# Reading the interface between a minibinder and Cas2

A binder at this site has to cover greasy side chains on a set of β-strands while also accommodating the charged and polar groups around them. Nonpolar surface needs a close fit, and any polar group that gives up its water needs a new partner. The target is the CRISPR-associated endoribonuclease Cas2 from Paenibacillaceae, and the binder is a 66-residue miniprotein that meets it mainly with two helices.

Target sequence: MPGRRYYLVCYDIMEPRRWRQCYKLLHGYGERIQYSIFKCRLTEKQLAELRWKLVKVLNRDEDRLLITPIHPDDLSRIFLLNMPDITEDSQDSFVLV

Starting binder: SRSWRTWLFLFRILLRSLKRNPEFIRSEEGRAVIREHIAVLRSFANGENGEEFRRLAREYEALLNQ

The predicted pose of the binder on its target:
Amino acid sequence: MPGRRYYLVCYDIMEPRRWRQCYKLLHGYGERIQYSIFKCRLTEKQLAELRWKLVKVLNRDEDRLLITPIHPDDLSRIFLLNMPDITEDSQDSFVLV
Amino acid sequence: SRSWRTWLFLFRILLRSLKRNPEFIRSEEGRAVIREHIAVLRSFANGENGEEFRRLAREYEALLNQ
């Protein structure tokens, strides 16, 4: 069976209509875990399909896109990025030296 | 600005995570992923805190040299 891996899809999209298009598209592949970050569990074929669809929507001059594999054990660090008060209770988000 | 702080923390987390998996870093897939990280880091190079993004990009580039 084709292997499936966890990916983060991180985006920064300037134009609201393109943002909404990407959001709707990503909702078909995974789940939002933070503002502009989706967690997706994909085969290589699904990854290629998703990348192709996102590139068709994005403006290369204005928008940013990062698709990266991530081990599930590292997901907790990502959840902490947008929780301002959690950093006082968790040193990991600020102490990544 | 609004997003560069988030991206900076993200890239620092991902760098540490990548360093824990040297077999992936040496693979063709891992190297392609690292090059994509570098491209995004470079897109921040002329904006706010650009020096730190350039420094971080050089750390990612070093992964490609091992």

All structures and binding effects here are computed, with no experimental measurement behind them. Each variant is made from, and compared with, the working design, meaning the best one so far.

## The two helices against the target

What is the expected effect of F11V with F44L? They are expected to diminish binding greatly. Binder F11, in the first helix, rests on target L66, and F44, in the second, lies against target R64. With both rings replaced by smaller side chains, no reliable binding arrangement emerges. Lost packing surface is a plausible cause, and the starting binder remains the working design.

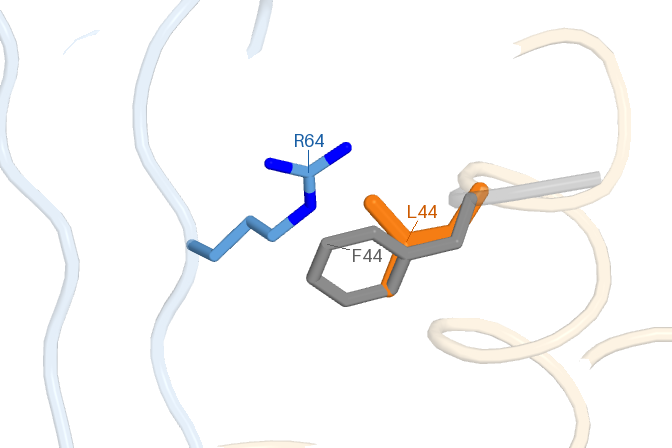
F44L near target R64, with the variant laid onto the earlier design's pose; in the close-ups the old side chain is gray, the new one orange and the target blue. Throughout, dashed lines are the polar contacts of just the one model drawn; some don't hold up in repeat predictions, and the text doesn't count them.

Is binding preserved, improved or reduced following S3Q, E29R and S43A? Reduced, in the prediction. Binder E29 forms a salt bridge with target R5. R29 instead pairs with target E44 and hydrogen-bonds to target Y7, but brings positive charge near R5. A43 loses serine's hydrogen bonds to target R64, and Q3 only grazes the surface. The new interactions apparently fail to repay the losses.

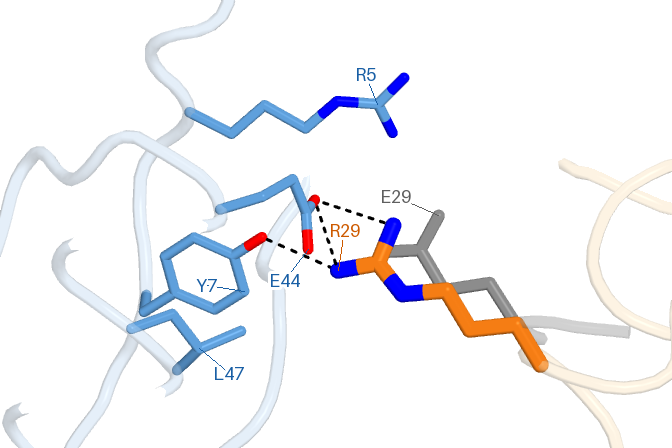
E29R with target R5, Y7, E44 and L47.

Are L10V and S17H likely to hurt the interaction? Yes, the predicted damage is large. Binder L10 packs against target C10 and L81, while S17 hydrogen-bonds to target D74. Valine has less reach and histidine needs more room, but the variant cannot be placed with confidence, so either explanation is tentative.

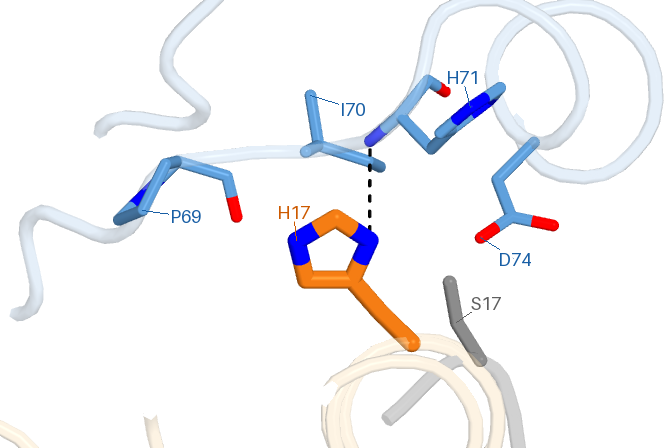
S17H with target P69, I70, H71 and D74.

What should S17V with E29K do to binding? It is expected to fall sharply. Valine has no hydroxyl to offer target D74, and lysine reverses the charge that pairs with target R5. No dependable complex is modelled, perhaps because both polar anchors go at once.

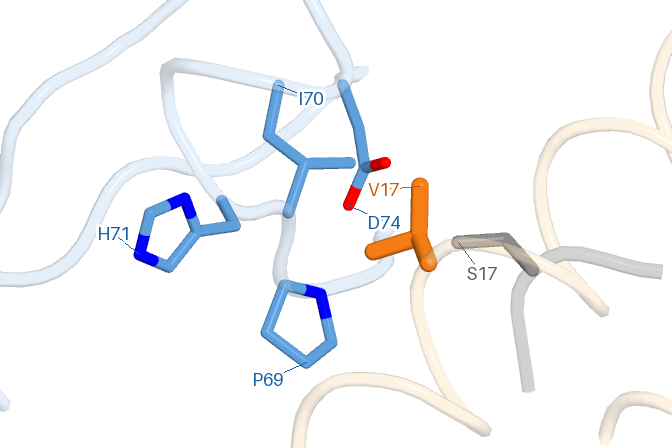
S17V with target P69, I70, H71 and D74.

Does binding hold, rise or fall after L10I, E29Q and F44V? It falls steeply in the prediction, leaving the binder's position uncertain. The mutations reshape the side chain on target C10, neutralize the partner of target R5 and remove the ring on target R64. Their separate effects cannot be told apart.

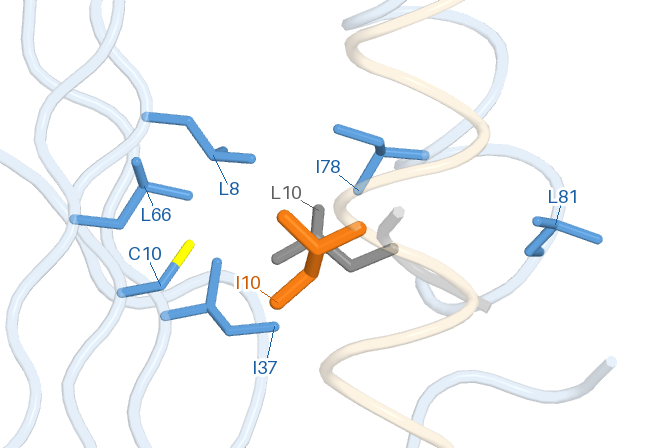
L10I with target L8, C10, I37, L66, I78 and L81.

Would F9V with F44Y harm the interaction? Yes, it is predicted to suffer badly. Binder F9 covers target L81, which valine may be too short to do, and tyrosine adds a hydroxyl to the ring beside target R64. Without a trustworthy model of the complex, neither mutation can be singled out.

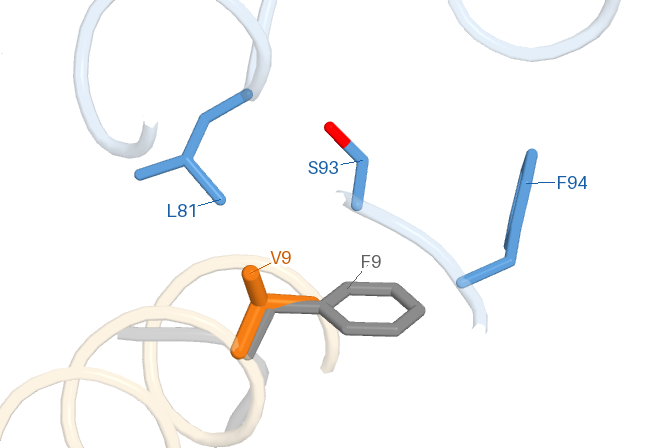
F9V near target L81, S93 and F94, with the variant laid onto the earlier design's pose.

What effect is expected from E36S with S43D? Binding is expected to weaken greatly. Serine gives up the salt bridge from binder E36 to target R51. Aspartate might seem a natural partner for target R64, but S43 already hydrogen-bonds to it, and the variant finds no convincing placement. The working design is unchanged.

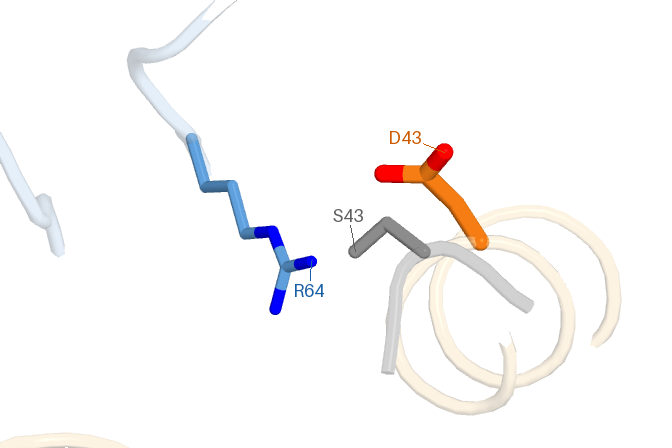
S43D beside target R64.

## The connecting loop and the helices beside it

Is binding preserved, improved or reduced following N21H and F24D? Greatly improved, according to the prediction. In the loop between the binder's helices, N21 has no steady contact and F24 leans on target P69. Afterwards H21 packs against target H71, D24 hydrogen-bonds to the same residue, and the binder shifts on the target. Engaging both the ring surface and a polar group of H71 may be worth more than the old greasy contact. Both mutations enter the working design.

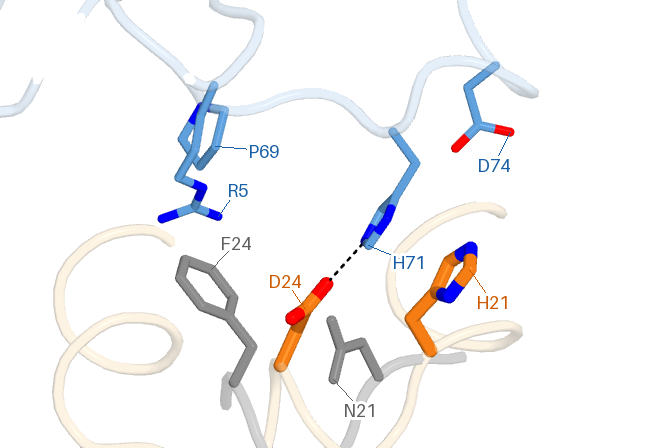
F24D and N21H with target R5, P69, H71 and D74.

Are V33I, E36Y and S43Q likely to hurt? Yes, predicted binding drops a long way. These binder positions meet target P69, R51 and R64, respectively, and each receives a larger side chain. Crowding or lost polar contacts could be responsible, but the modelled complex is too uncertain to say.

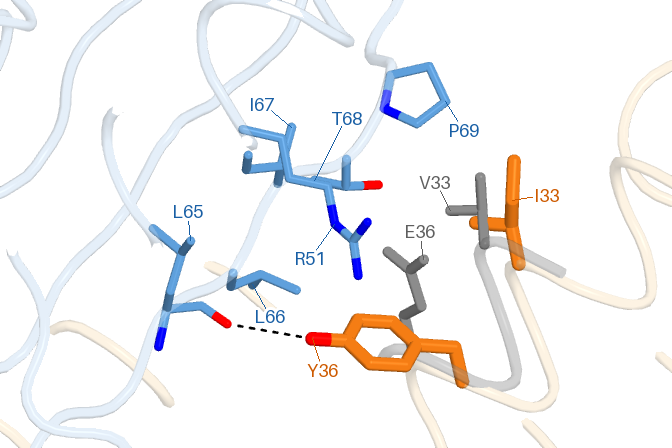
E36Y and V33I with target R51, L65, L66, I67, T68 and P69.

What is the expected effect of H37N with S43M? They are expected to diminish binding severely. Binder H37 both packs on target L66 and T68 and hydrogen-bonds to T68. Asparagine stays polar but lacks the ring, while methionine has no hydroxyl for target R64. No credible binding arrangement remains.

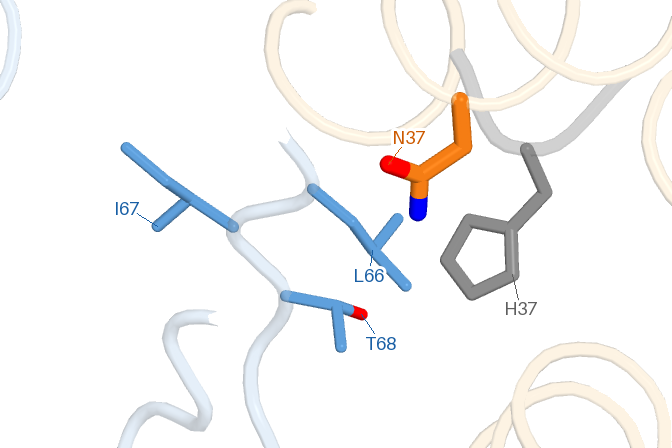
H37N with target L66, I67 and T68.

Is binding kept, strengthened or weakened by R20K, D24E and F44Y? Much weakened in the prediction, conservative as they look. Binder K20 keeps the salt bridge to target D74, and Y44 stays on target R64 while adding a hydrogen bond to target D12. The longer E24 leaves target H71 for a salt bridge with target R5. Losing the H71 bond may matter, though the contacts alone do not explain so large a drop.

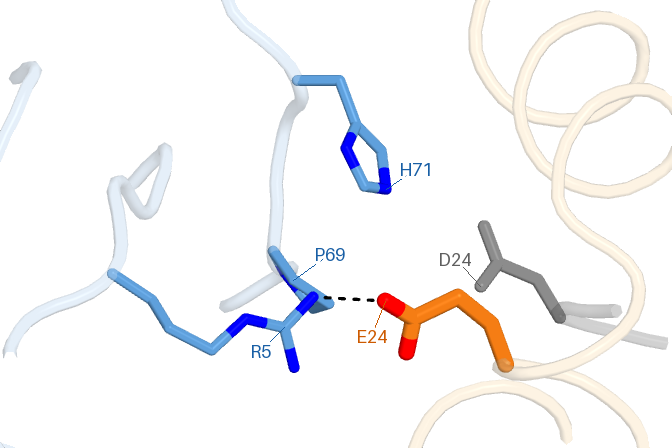
D24E with target R5, P69 and H71.

Could R5D, E36D and S43P hurt the interaction? Yes, they are predicted to. Binder position 5 has no steady contact before or after. D36 keeps its charge but loses the salt bridge to target R51, presumably for lack of reach. P43 loses the hydrogen bonds to target R64 and may also distort the helix. The working design stays as it is.

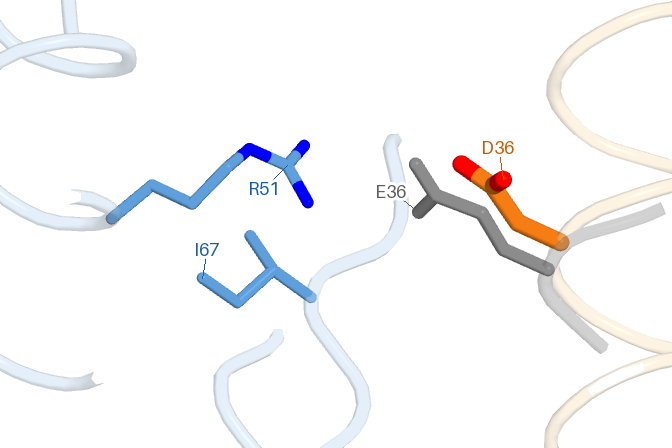
E36D with target R51 and I67.

## The nonpolar center and the binder's N-terminus

What is L10I with V40F expected to do? The pair is expected to enhance binding. Binder V40 only brushes target L65 and L66, whereas F40 packs on both and on target R64, probably filling spare room. I10 keeps leucine's contact with target C10.

Elsewhere, binder S1 and R2 gain contacts with target M14, Y11 and D12, binder W7 lets go of Y11 and D12, and binder E36 loses its bridge to target R51. Both mutations are carried forward. L10I also appears in an earlier, much poorer variant, so its accompanying mutations and the surrounding design evidently matter.

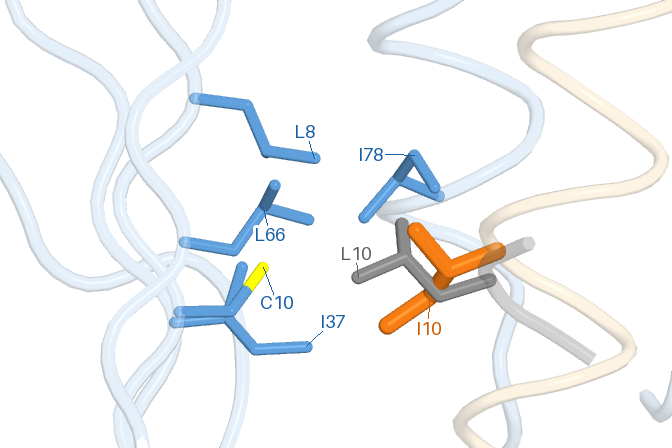
L10I with target L8, C10, I37, L66 and I78.

Is binding preserved, improved or reduced following L14K and S43W? Greatly reduced, in the prediction. Binder L14 packs on target T68, while K14 instead hydrogen-bonds to the backbone of target P69, and binder H37 also stops packing on T68. W43 trades a hydrogen bond to target R64 for packing. Putting a charge in a nonpolar contact may cost more than its new bond returns.

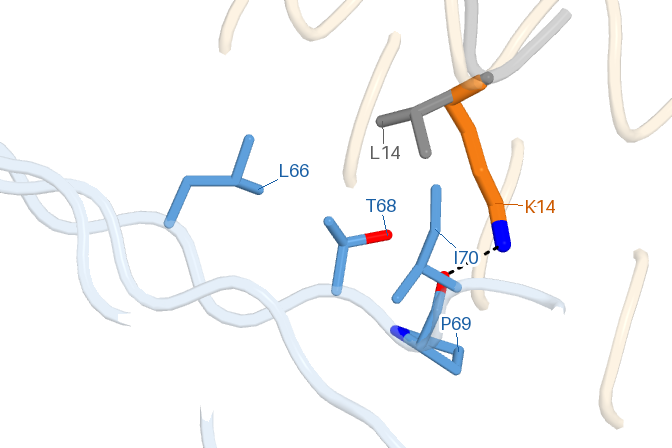
L14K with target L66, T68, P69 and I70.

Are R2M, R16E and E28A likely to hurt? No, they are predicted to help. Binder M2 gives up arginine's hydrogen bonds to the target backbone at Y11, Y35 and S36, but keeps its own backbone bond to target D12 and packs on D12, S36 and I37. R16E removes a positive charge near target R77, although the glutamate scarcely reaches that residue. Position 28 has no steady contact either way. Relief of repulsion is one plausible contribution, and all three join the working design.

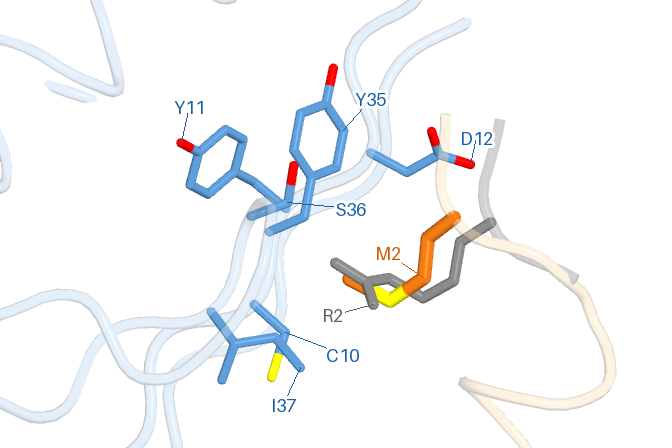
R2M with target C10, Y11, D12, Y35, S36 and I37.

What is the expected effect of F11L, H21Y and D24Y? They are expected to diminish binding. Binder Y21 packs on and hydrogen-bonds to target H71, but Y24 loses aspartate's bond to it, and L11 hardly reaches target L66. Binder H37 and F40 also lose packing on target T68 and L65, suggesting a looser center.

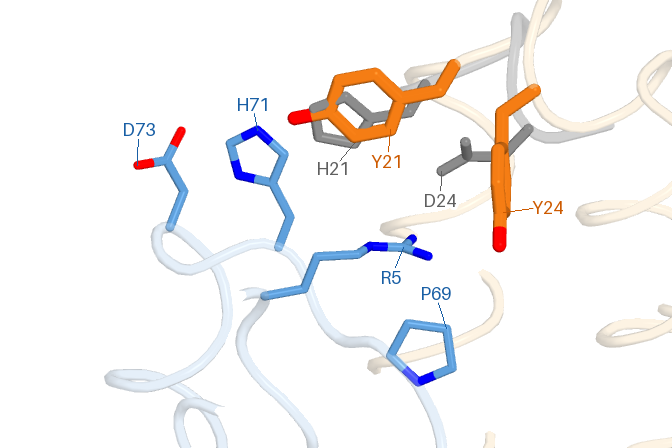
H21Y and D24Y with target R5, P69, H71 and D73.

Does binding hold, rise or fall with F11Y and L14R? It is predicted to fall a long way. Binder Y11 still rests on target L66. R14 replaces leucine's packing on target T68 and I70 with hydrogen bonds to T68 and the P69 backbone. Binder H37 loses its hold on T68, and F40 its contact with target L65. As with lysine, a long cation here seems to disturb its neighbors, though the tyrosine may contribute.

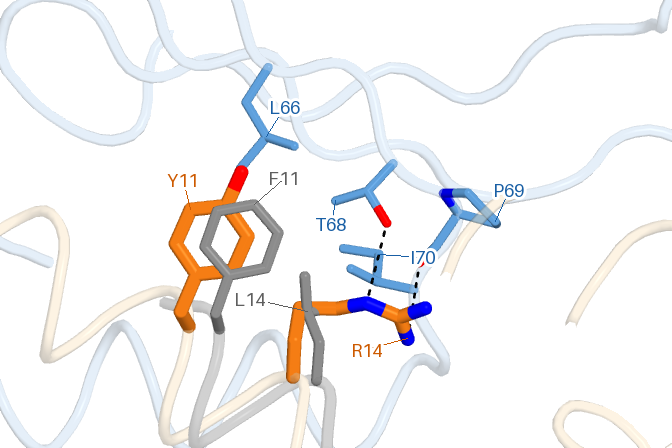
L14R and F11Y with target L66, T68, P69 and I70.

## What this surface asks of a binder

The best design overall carries R2M, L10I, R16E, N21H, F24D, E28A and V40F. Its interface is modelled with confidence, and it is predicted to bind far better than the starting binder.

Final binder: SMSWRTWLFIFRILLESLKRHPEDIRSAEGRAVIREHIAFLRSFANGENGEEFRRLAREYEALLNQ

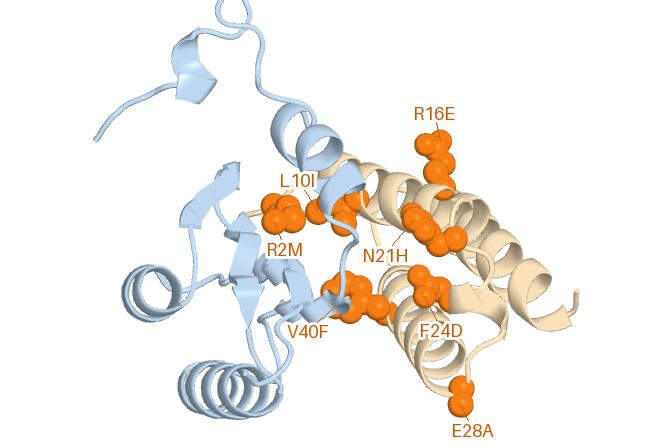
The whole final complex, with the target pale blue, the binder pale orange and the side chains that differ from the start as orange spheres.

No mutation is tested alone, so the lessons rest on combinations. The predictions favor a well-filled nonpolar center: binder W7, F11 and F40 over target L66, F9 and I10 on target L81, I13 on target I78, L14 on target T68 and I70, and F44 against target R64. Binder M2 extends the packing to target I37.

Around that center, they favor polar groups of the right length. Binder H21 and D24 share target H71, S17 and R20 engage target D74, E29 pairs with target R5, H37 bonds to target T68, and S43 bonds to target R64. The best design also drops the positive charge at binder position 16, near target R77.

The predictions argue against shrinking the binder's aromatic side chains at 9, 11 and 44, placing a cation at 14, and replacing S17, D24, E29, H37 or S43. A new hydrogen bond or salt bridge is a poor guide on its own, since several variants gain one and are still predicted to bind less well.